The target, a DUF336-domain-containing protein from Dikarya (possibly a single domain of it): MATRSVPNLSSEAAAVAANAAQEKAKSMGIDFNIAIVDASLYLLHFVRMPNAKLTSIDISINKAFTAAGHRVPTATYSTGTKNFLPGGPGYGIHNSNGGRFTLIGGGVPVQIDGQVVGAIGVSTGTPAQDVEVAQAGVDAINAWIKRREGSKL

The starting minibinder, 69 residues long: SFYYNLGRRAKNMNREELIEVARFFDEQGELSDLGVTLEEVKKDYTDEQIVYLIRLTIKDVHGINLLNQ

Computed backbone of the complex, before any changes:
Amino acid sequence: MATRSVPNLSSEAAAVAANAAQEKAKSMGIDFNIAIVDASLYLLHFVRMPNAKLTSIDISINKAFTAAGHRVPTATYSTGTKNFLPGGPGYGIHNSNGGRFTLIGGGVPVQIDGQVVGAIGVSTGTPAQDVEVAQAGVDAINAWIKRREGSKL
Amino acid sequence: SFYYNLGRRAKNMNREELIEVARFFDEQGELSDLGVTLEEVKKDYTDEQIVYLIRLTIKDVHGINLLNQ
Repeated sequence: MATRSVPNLSSEAAAVAANAAQEKAKSMGIDFNIAIVDASLYLLHFVRMPNAKLTSIDISINKAFTAAGHRVPTATYSTGTKNFLPGGPGYGIHNSNGGRFTLIGGGVPVQIDGQVVGAIGVSTGTPAQDVEVAQAGVDAINAWIKRREGSKL
Repeated sequence: SFYYNLGRRAKNMNREELIEVARFFDEQGELSDLGVTLEEVKKDYTDEQIVYLIRLTIKDVHGINLLNQ
């Protein structure tokens, strides 16, 4: 076969995720930037909650890009930051993709049926807070899929 | 801006100055955000690695990319 199909997260699912992430953010009392990309790394949805840090808008988009492209949470990279410093085996990755690669937590892949179909990137809080908000979006997609499957007749 | 100038100056700092910048980020929780402790930096990092860490912190926490140089 000369070609293969690659599933991509839909705009409808991205909107579901963005709404859930915003609701989680409201419960935490913090405004975030929330970015969602598909498996082709294109932006599907972006929300700047009003008081989110303006200088981290691009960071949220780049976290989503990184998590989808590398198929792992961005927090994975901050467990081995020294690997990416001069002399480390991964040094130079910061220049990949025009400098978009992001080592700090807050980018979380969306997996459906064991395959990464996109990702959510969140910025403004601590990396742990950013992950909580991103994970709420991921969880909402999965819950929405389950409800549709369970009610389908 | 403060972070832009800090990151630009880092390459000309001596080790004592580099450690003070790292301590400043540590006090903000920003080394911890990158999975790095101040004790690791003092003990195990070369000056060049500290310059890179400062610029990486500025890039991924503060949104100013000085690593493309």

The site combined an exposed target loop, carrying K82, L85 and P86, with nearby H94 and the stretch from F101 to I104. The binder met it mainly through helix 5, while helix 3 reached target T81 and P127. The structures and outcomes described here came from a structural model and are plausible predictions that no experiment has checked. Each design was built on and compared with the best so far, called the template. All swaps were in the binder.

## Design 1

The swaps were Y52->D/V61->I. In helix 5, Y52 had lain against target L85, P86, Y91 and H94, hydrogen bonding to the last, while V61 had grazed target K53, I59 and I104. The predicted effect was positive, and this design became the template.

D52 kept only target P86 and Y91. I61 packed against target I104 and made a backbone hydrogen bond to target K53. Binder G35 and E40 gained contacts with target K82, and binder V36 moved from target T81 to L85. The smaller residue at 52 may have let the binder settle differently, though either swap could have contributed.

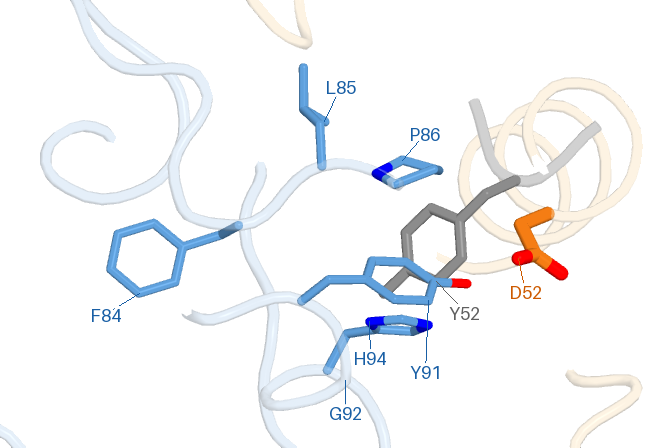
Y52->D near target L85, P86, Y91 and H94, with the old side chain gray, the new one orange and target residues blue. Only one of the repeated predictions is pictured each time, with dashes for its possible hydrogen bonds; the text follows the consensus of the predictions, so the two can differ.

## Design 2

Q49->K/L56->I/K59->S altered three helix 5 residues. Q49 had touched target P86, L56 had covered target H94 and L103, and K59 had hydrogen bonded to the backbone of target G99 and F101. The predicted effect was strongly negative.

The model could no longer place the binder reliably. Serine was probably too short to replace lysine's hydrogen bonds, but the other swaps may have shared the blame.

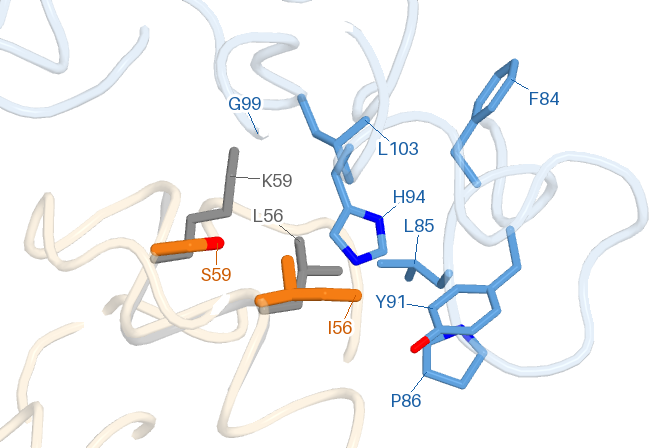
L56->I/K59->S near target H94, G99 and L103.

## Design 3

In L34->F/D52->Y/D60->E, helix 3 residue L34 had only brushed target S78 and L85. D52 had rested on target P86 and Y91, and D60 had touched target T102 and hydrogen bonded to the L103 backbone. Together the swaps had a negative predicted effect.

F34 and E60 both reached target I104, and Y52 regained its hydrogen bond to target H94. However, binder G35, V36 and E40 lost their recently gained contacts, suggesting a return to the starting arrangement.

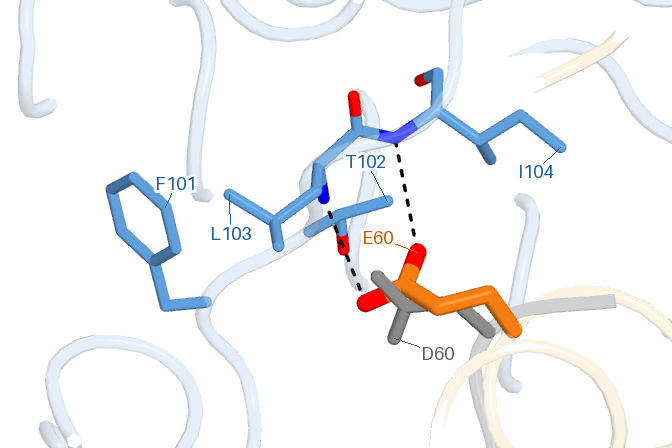
D60->E beside target T102, L103 and I104.

## Design 4

D60->I/H62->W replaced two polar residues in helix 5. D60 had hydrogen bonded to the backbone of target L103, and H62 to target K53. The predicted effect was negative.

I60 merely leaned on target L103, and W62 kept only a backbone bond to target T55. Binder K59 also lost its bond to target F101, though it gained one to H94. The added bulk apparently did not compensate for the lost polar contacts.

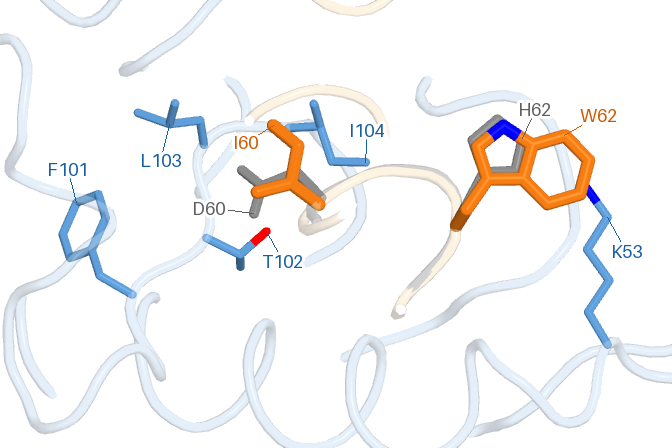
D60->I/H62->W near target K53, T102 and L103.

## Design 5

Y45->D/D52->E/L53->A changed three residues that had all packed against target P86, one from a loop and two from helix 5. A large negative effect was predicted.

E52 kept the aspartate's contacts, but D45 had no stable partner and A53 scarcely reached the proline. Proline's ring suits nonpolar neighbors, and removing two at once probably left it poorly covered.

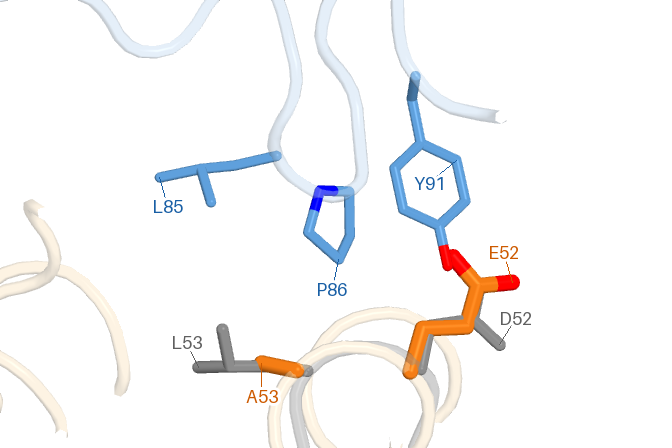
D52->E/L53->A beside target L85, P86 and Y91.

## Design 6

The next swaps were D33->A/L34->F/I61->L. D33, in helix 3, had touched target P127, L34 had skimmed target S78 and L85, and I61 had met target K53 and I104. The predicted effect was neutral, and the template stayed.

A33 and L61 preserved the old contacts, while F34 spread over target L85, L103 and I104. That gain may have been offset by contacts lost at binder V36, E40 and H62.

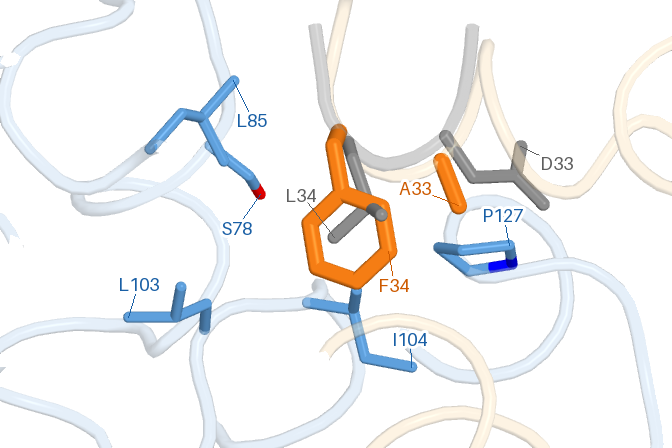
L34->F/D33->A near target L85, I104 and P127.

## Design 7

Q49->V/K59->A removed the glutamine on target P86 and the lysine that had run past target H94 to the G99 and F101 backbone. The predicted effect was severely negative.

No dependable binding position emerged. Lysine's long chain and terminal amine suit backbone carbonyls, which alanine cannot hydrogen bond through its side chain. As in design 2, though, positions 49 and 59 changed together, so their effects could not be separated.

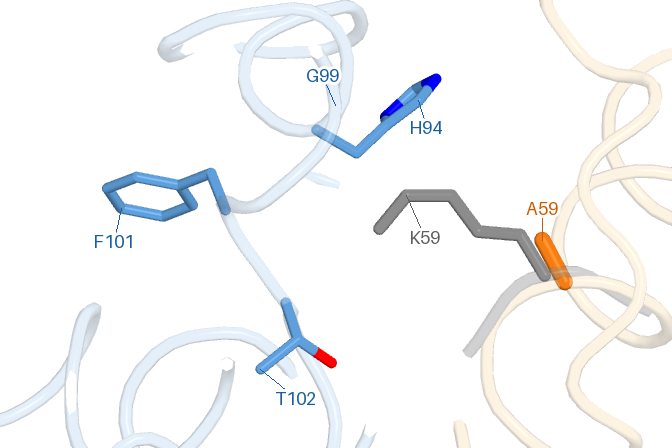
K59->A near target H94, G99 and F101.

## Design 8

L53->R/L56->V/D60->E ran along helix 5, where L53 had contacted target P86, L56 target H94 and L103, and D60 target T102 and L103. The model predicted a negative effect.

R53 left the proline, and the shorter V56 kept only target H94. E60 added target I104, but binder G35, V36 and E40 lost contacts with the target loop. Thinner nonpolar packing was a likely cause.

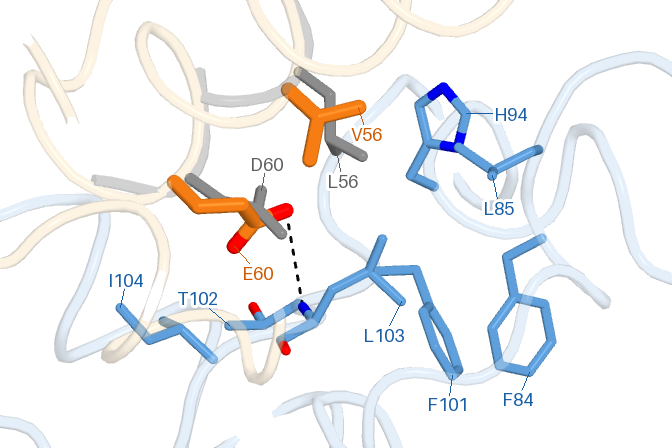
D60->E/L56->V among target H94, T102, L103 and I104.

## Design 9

With D33->H/D52->Y, rings replaced the aspartate on target P127 and the one on target P86 and Y91. This pair's predicted effect was negative.

H33 added target T126, and Y52 again hydrogen bonded to target H94. Binder V36 slid back to target T81, while G35 and E40 lost contacts with target K82. The echo of design 3 suggested that tyrosine favored a poorer overall fit despite its extra contacts.

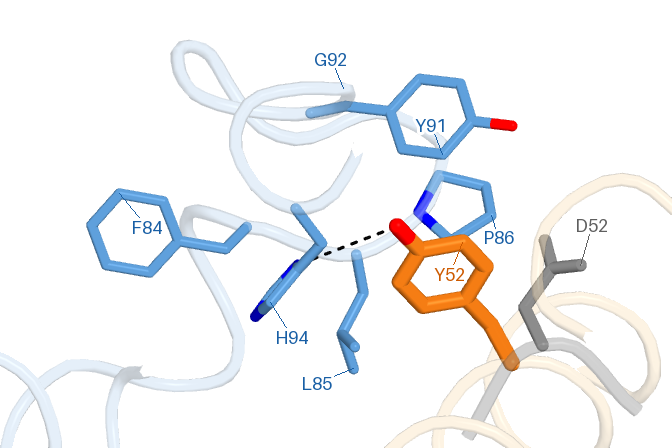
D52->Y near target L85, P86, Y91 and H94.

## Design 10

E40->A/L56->V/I61->V shortened three side chains. E40, in helix 4, had formed a salt bridge with target K82, L56 had touched target H94 and L103, and I61 target K53 and I104. The predicted effect was negative by a wide margin.

The salt bridge vanished, V56 lost target L103, and V61 only grazed target I59 and I104. Weakening three separate patches probably accounted for the size of the drop.

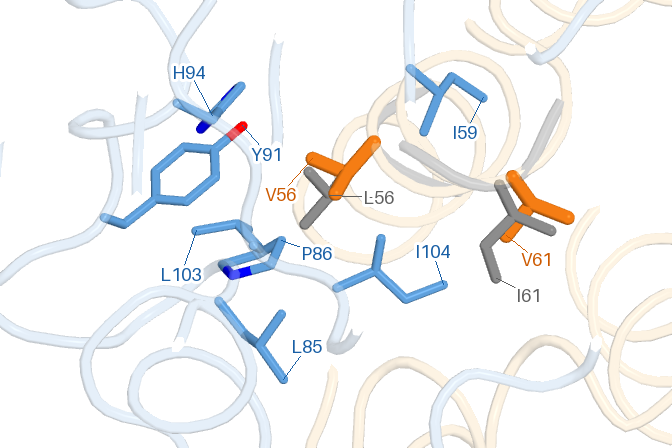
L56->V/I61->V near target I59, H94, L103 and I104.

## Design 11

V36->M/Q49->L/G63->Y involved two loops and helix 5. V36 had sat on target L85, Q49 on target P86, and G63 just within reach of target T55 and I59. The prediction was a sharply negative effect.

The binder's placement became uncertain, leaving no contacts to explain the result. Larger side chains in the two loops may have crowded the target.

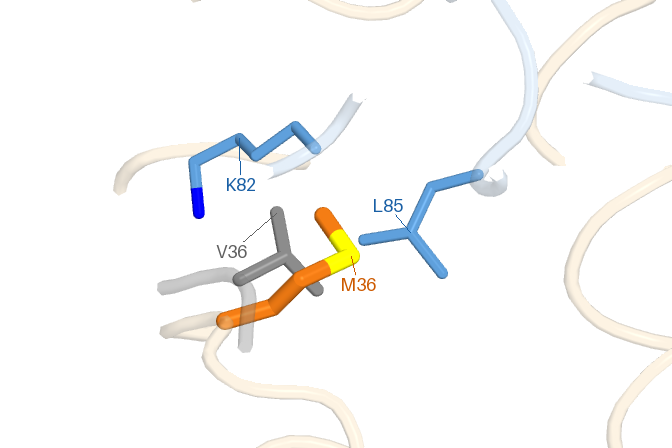
V36->M beside target K82 and L85.

## Design 12

In L34->I/I61->Q, L34 had been in slight contact with target S78 and L85, while I61 had packed on target I104 and bonded to target K53 through the backbone. The predicted effect came out negative.

I34 settled against target L85, but Q61 lost the bond and most of the packing, and binder H62 lost its bond to target T55. A polar amide probably suited the greasy target I104 less well.

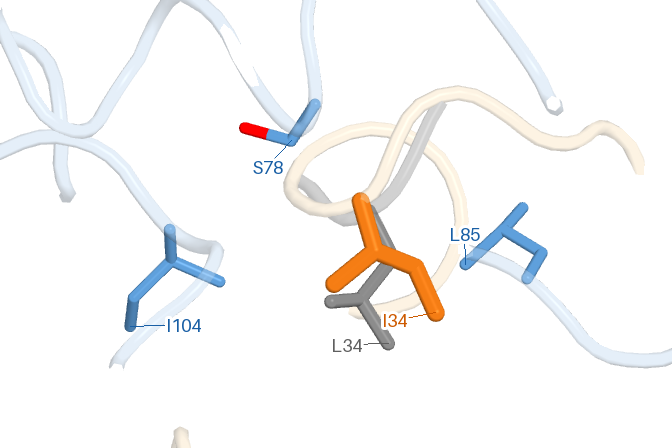
L34->I near target S78, L85 and I104.

## Design 13

D33->Q/Q49->R lengthened the residues facing target P127 and P86, respectively. A negative effect was predicted.

Q33 stayed on its proline, and R49 added target G87 and a hydrogen bond to the P86 backbone. Meanwhile binder V36, E40 and Y45 lost packing on the same target loop. Accommodating arginine may have disturbed them.

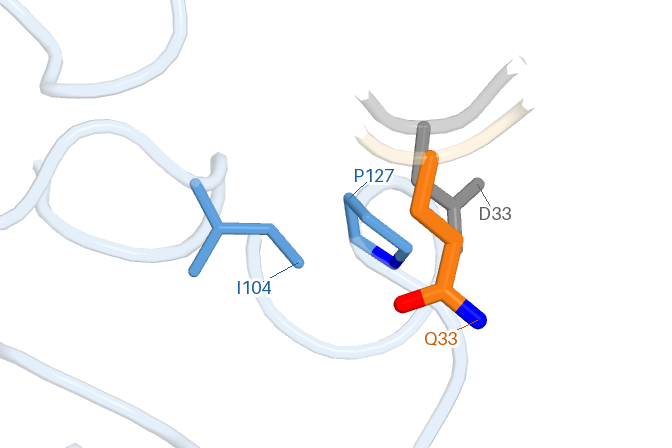
D33->Q near target I104 and P127.

## Design 14

D33->A/D52->Y/I61->H changed residues that had touched, in order, target P127, target P86 and Y91, and target K53 and I104. Their combined predicted effect was negative.

A33 kept its contact, and H61 stayed on target I104 without the bond to target K53. Y52 recovered target L85 and H94, and once more binder G35, V36 and E40 lost their contacts. Tyrosine was the only swap shared by designs 3, 9 and 14, making it the likeliest cause of that shift.

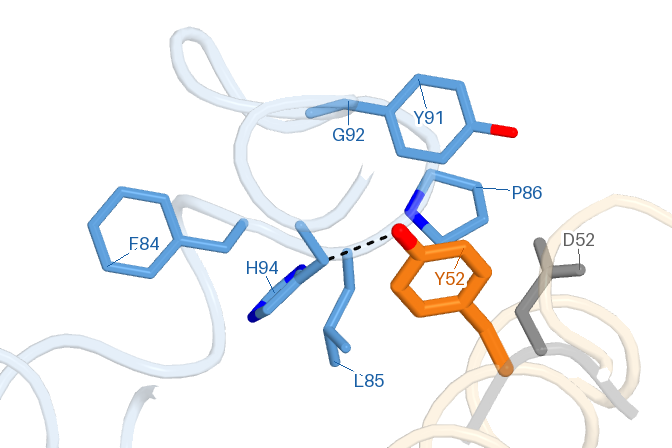
D52->Y among target L85, P86, Y91 and H94.

## Design 15

The swaps were L34->N/E40->R/L53->F. L34 had lain at the edge of target S78 and L85, E40 had paired with target K82, and L53 had rested on target P86. The predicted effect proved heavily negative.

The model found no convincing complex. Arginine facing a target lysine would turn attraction into repulsion, a plausible cause, although it was not tested alone.

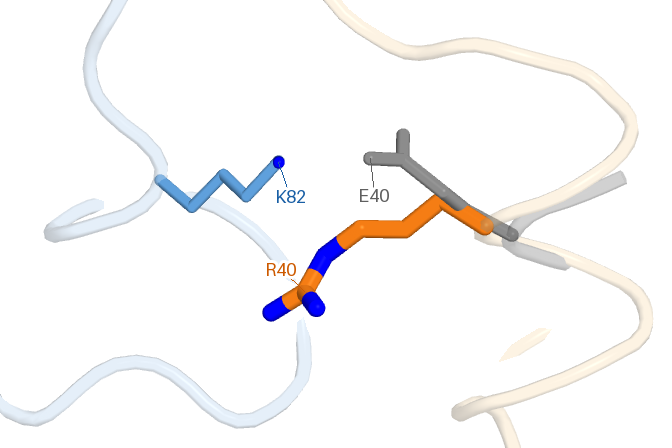
E40->R opposite target K82.

## Design 16

D33->N/L53->I/D60->A replaced the aspartate on target P127, the leucine on target P86, and the aspartate against target T102 and L103. The predicted effect was positive, and all three swaps entered the template.

N33 added a backbone hydrogen bond to target S78, I53 stayed on P86, and A60 packed against target I104, giving up the bond to L103. Binder K59 gained a bond to the target H94 backbone, though E40, Y45 and I61 lost some packing. Since glutamate and isoleucine at 60 had appeared only in poorer designs, a small side chain may have let the helix sit closer, but no swap was isolated.

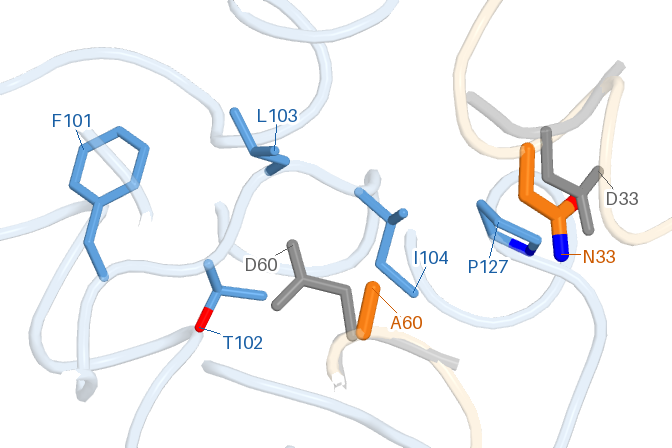
D60->A/D33->N near target T102, L103, I104 and P127.

## Design 17

N33->F/L56->F/L67->K acted on the new template, where N33 had met target S78 and P127, and both L56 and the loop residue L67 had touched target H94. The predicted effect was strongly negative.

The binder had no reliable position. The phenylalanines may have been too bulky, and lysine may have been a poor substitute for leucine against the histidine ring.

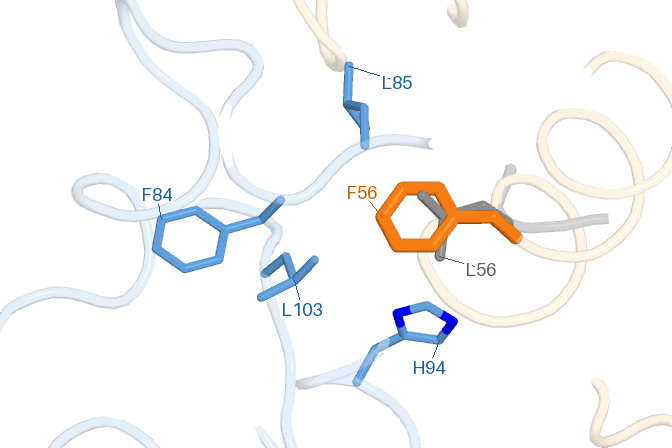
L56->F near target L85, H94 and L103.

## What the predictions favored

Design 16 was the best overall, with a confidently modelled interface, and differed from the start by D33->N/Y52->D/L53->I/D60->A/V61->I.

Its sequence: SFYYNLGRRAKNMNREELIEVARFFDEQGELSNLGVTLEEVKKDYTDEQIVDIIRLTIKAIHGINLLNQ

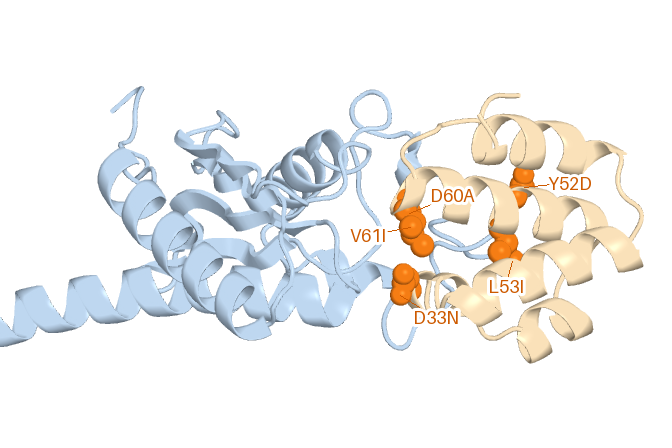
The whole final complex, with the target pale blue, the binder pale orange and side chains that differ from the start as orange spheres.

Because swaps always came in groups, each preference remained an inference. Around target P86, the predictions favored binder Q49, a short aspartate at 52 and an aliphatic residue at 53. Binder V36 covered target L85, and acidic E40 paired with target K82. Along helix 5, they favored leucine at 56 against target H94, lysine at 59 for the backbone of target H94, G99 and F101, and alanine at 60 against target I104. Isoleucine or leucine at 61, followed by H62, suited the region around target K53, and asparagine at 33 fitted beside target S78 and P127.

The predictions disfavored tyrosine at 52, shortening K59, replacing Q49 or L56, stripping nonpolar cover from target P86, and placing a positive charge opposite target K82. Extra contacts at one position were a poor guide when they came with losses elsewhere in the interface.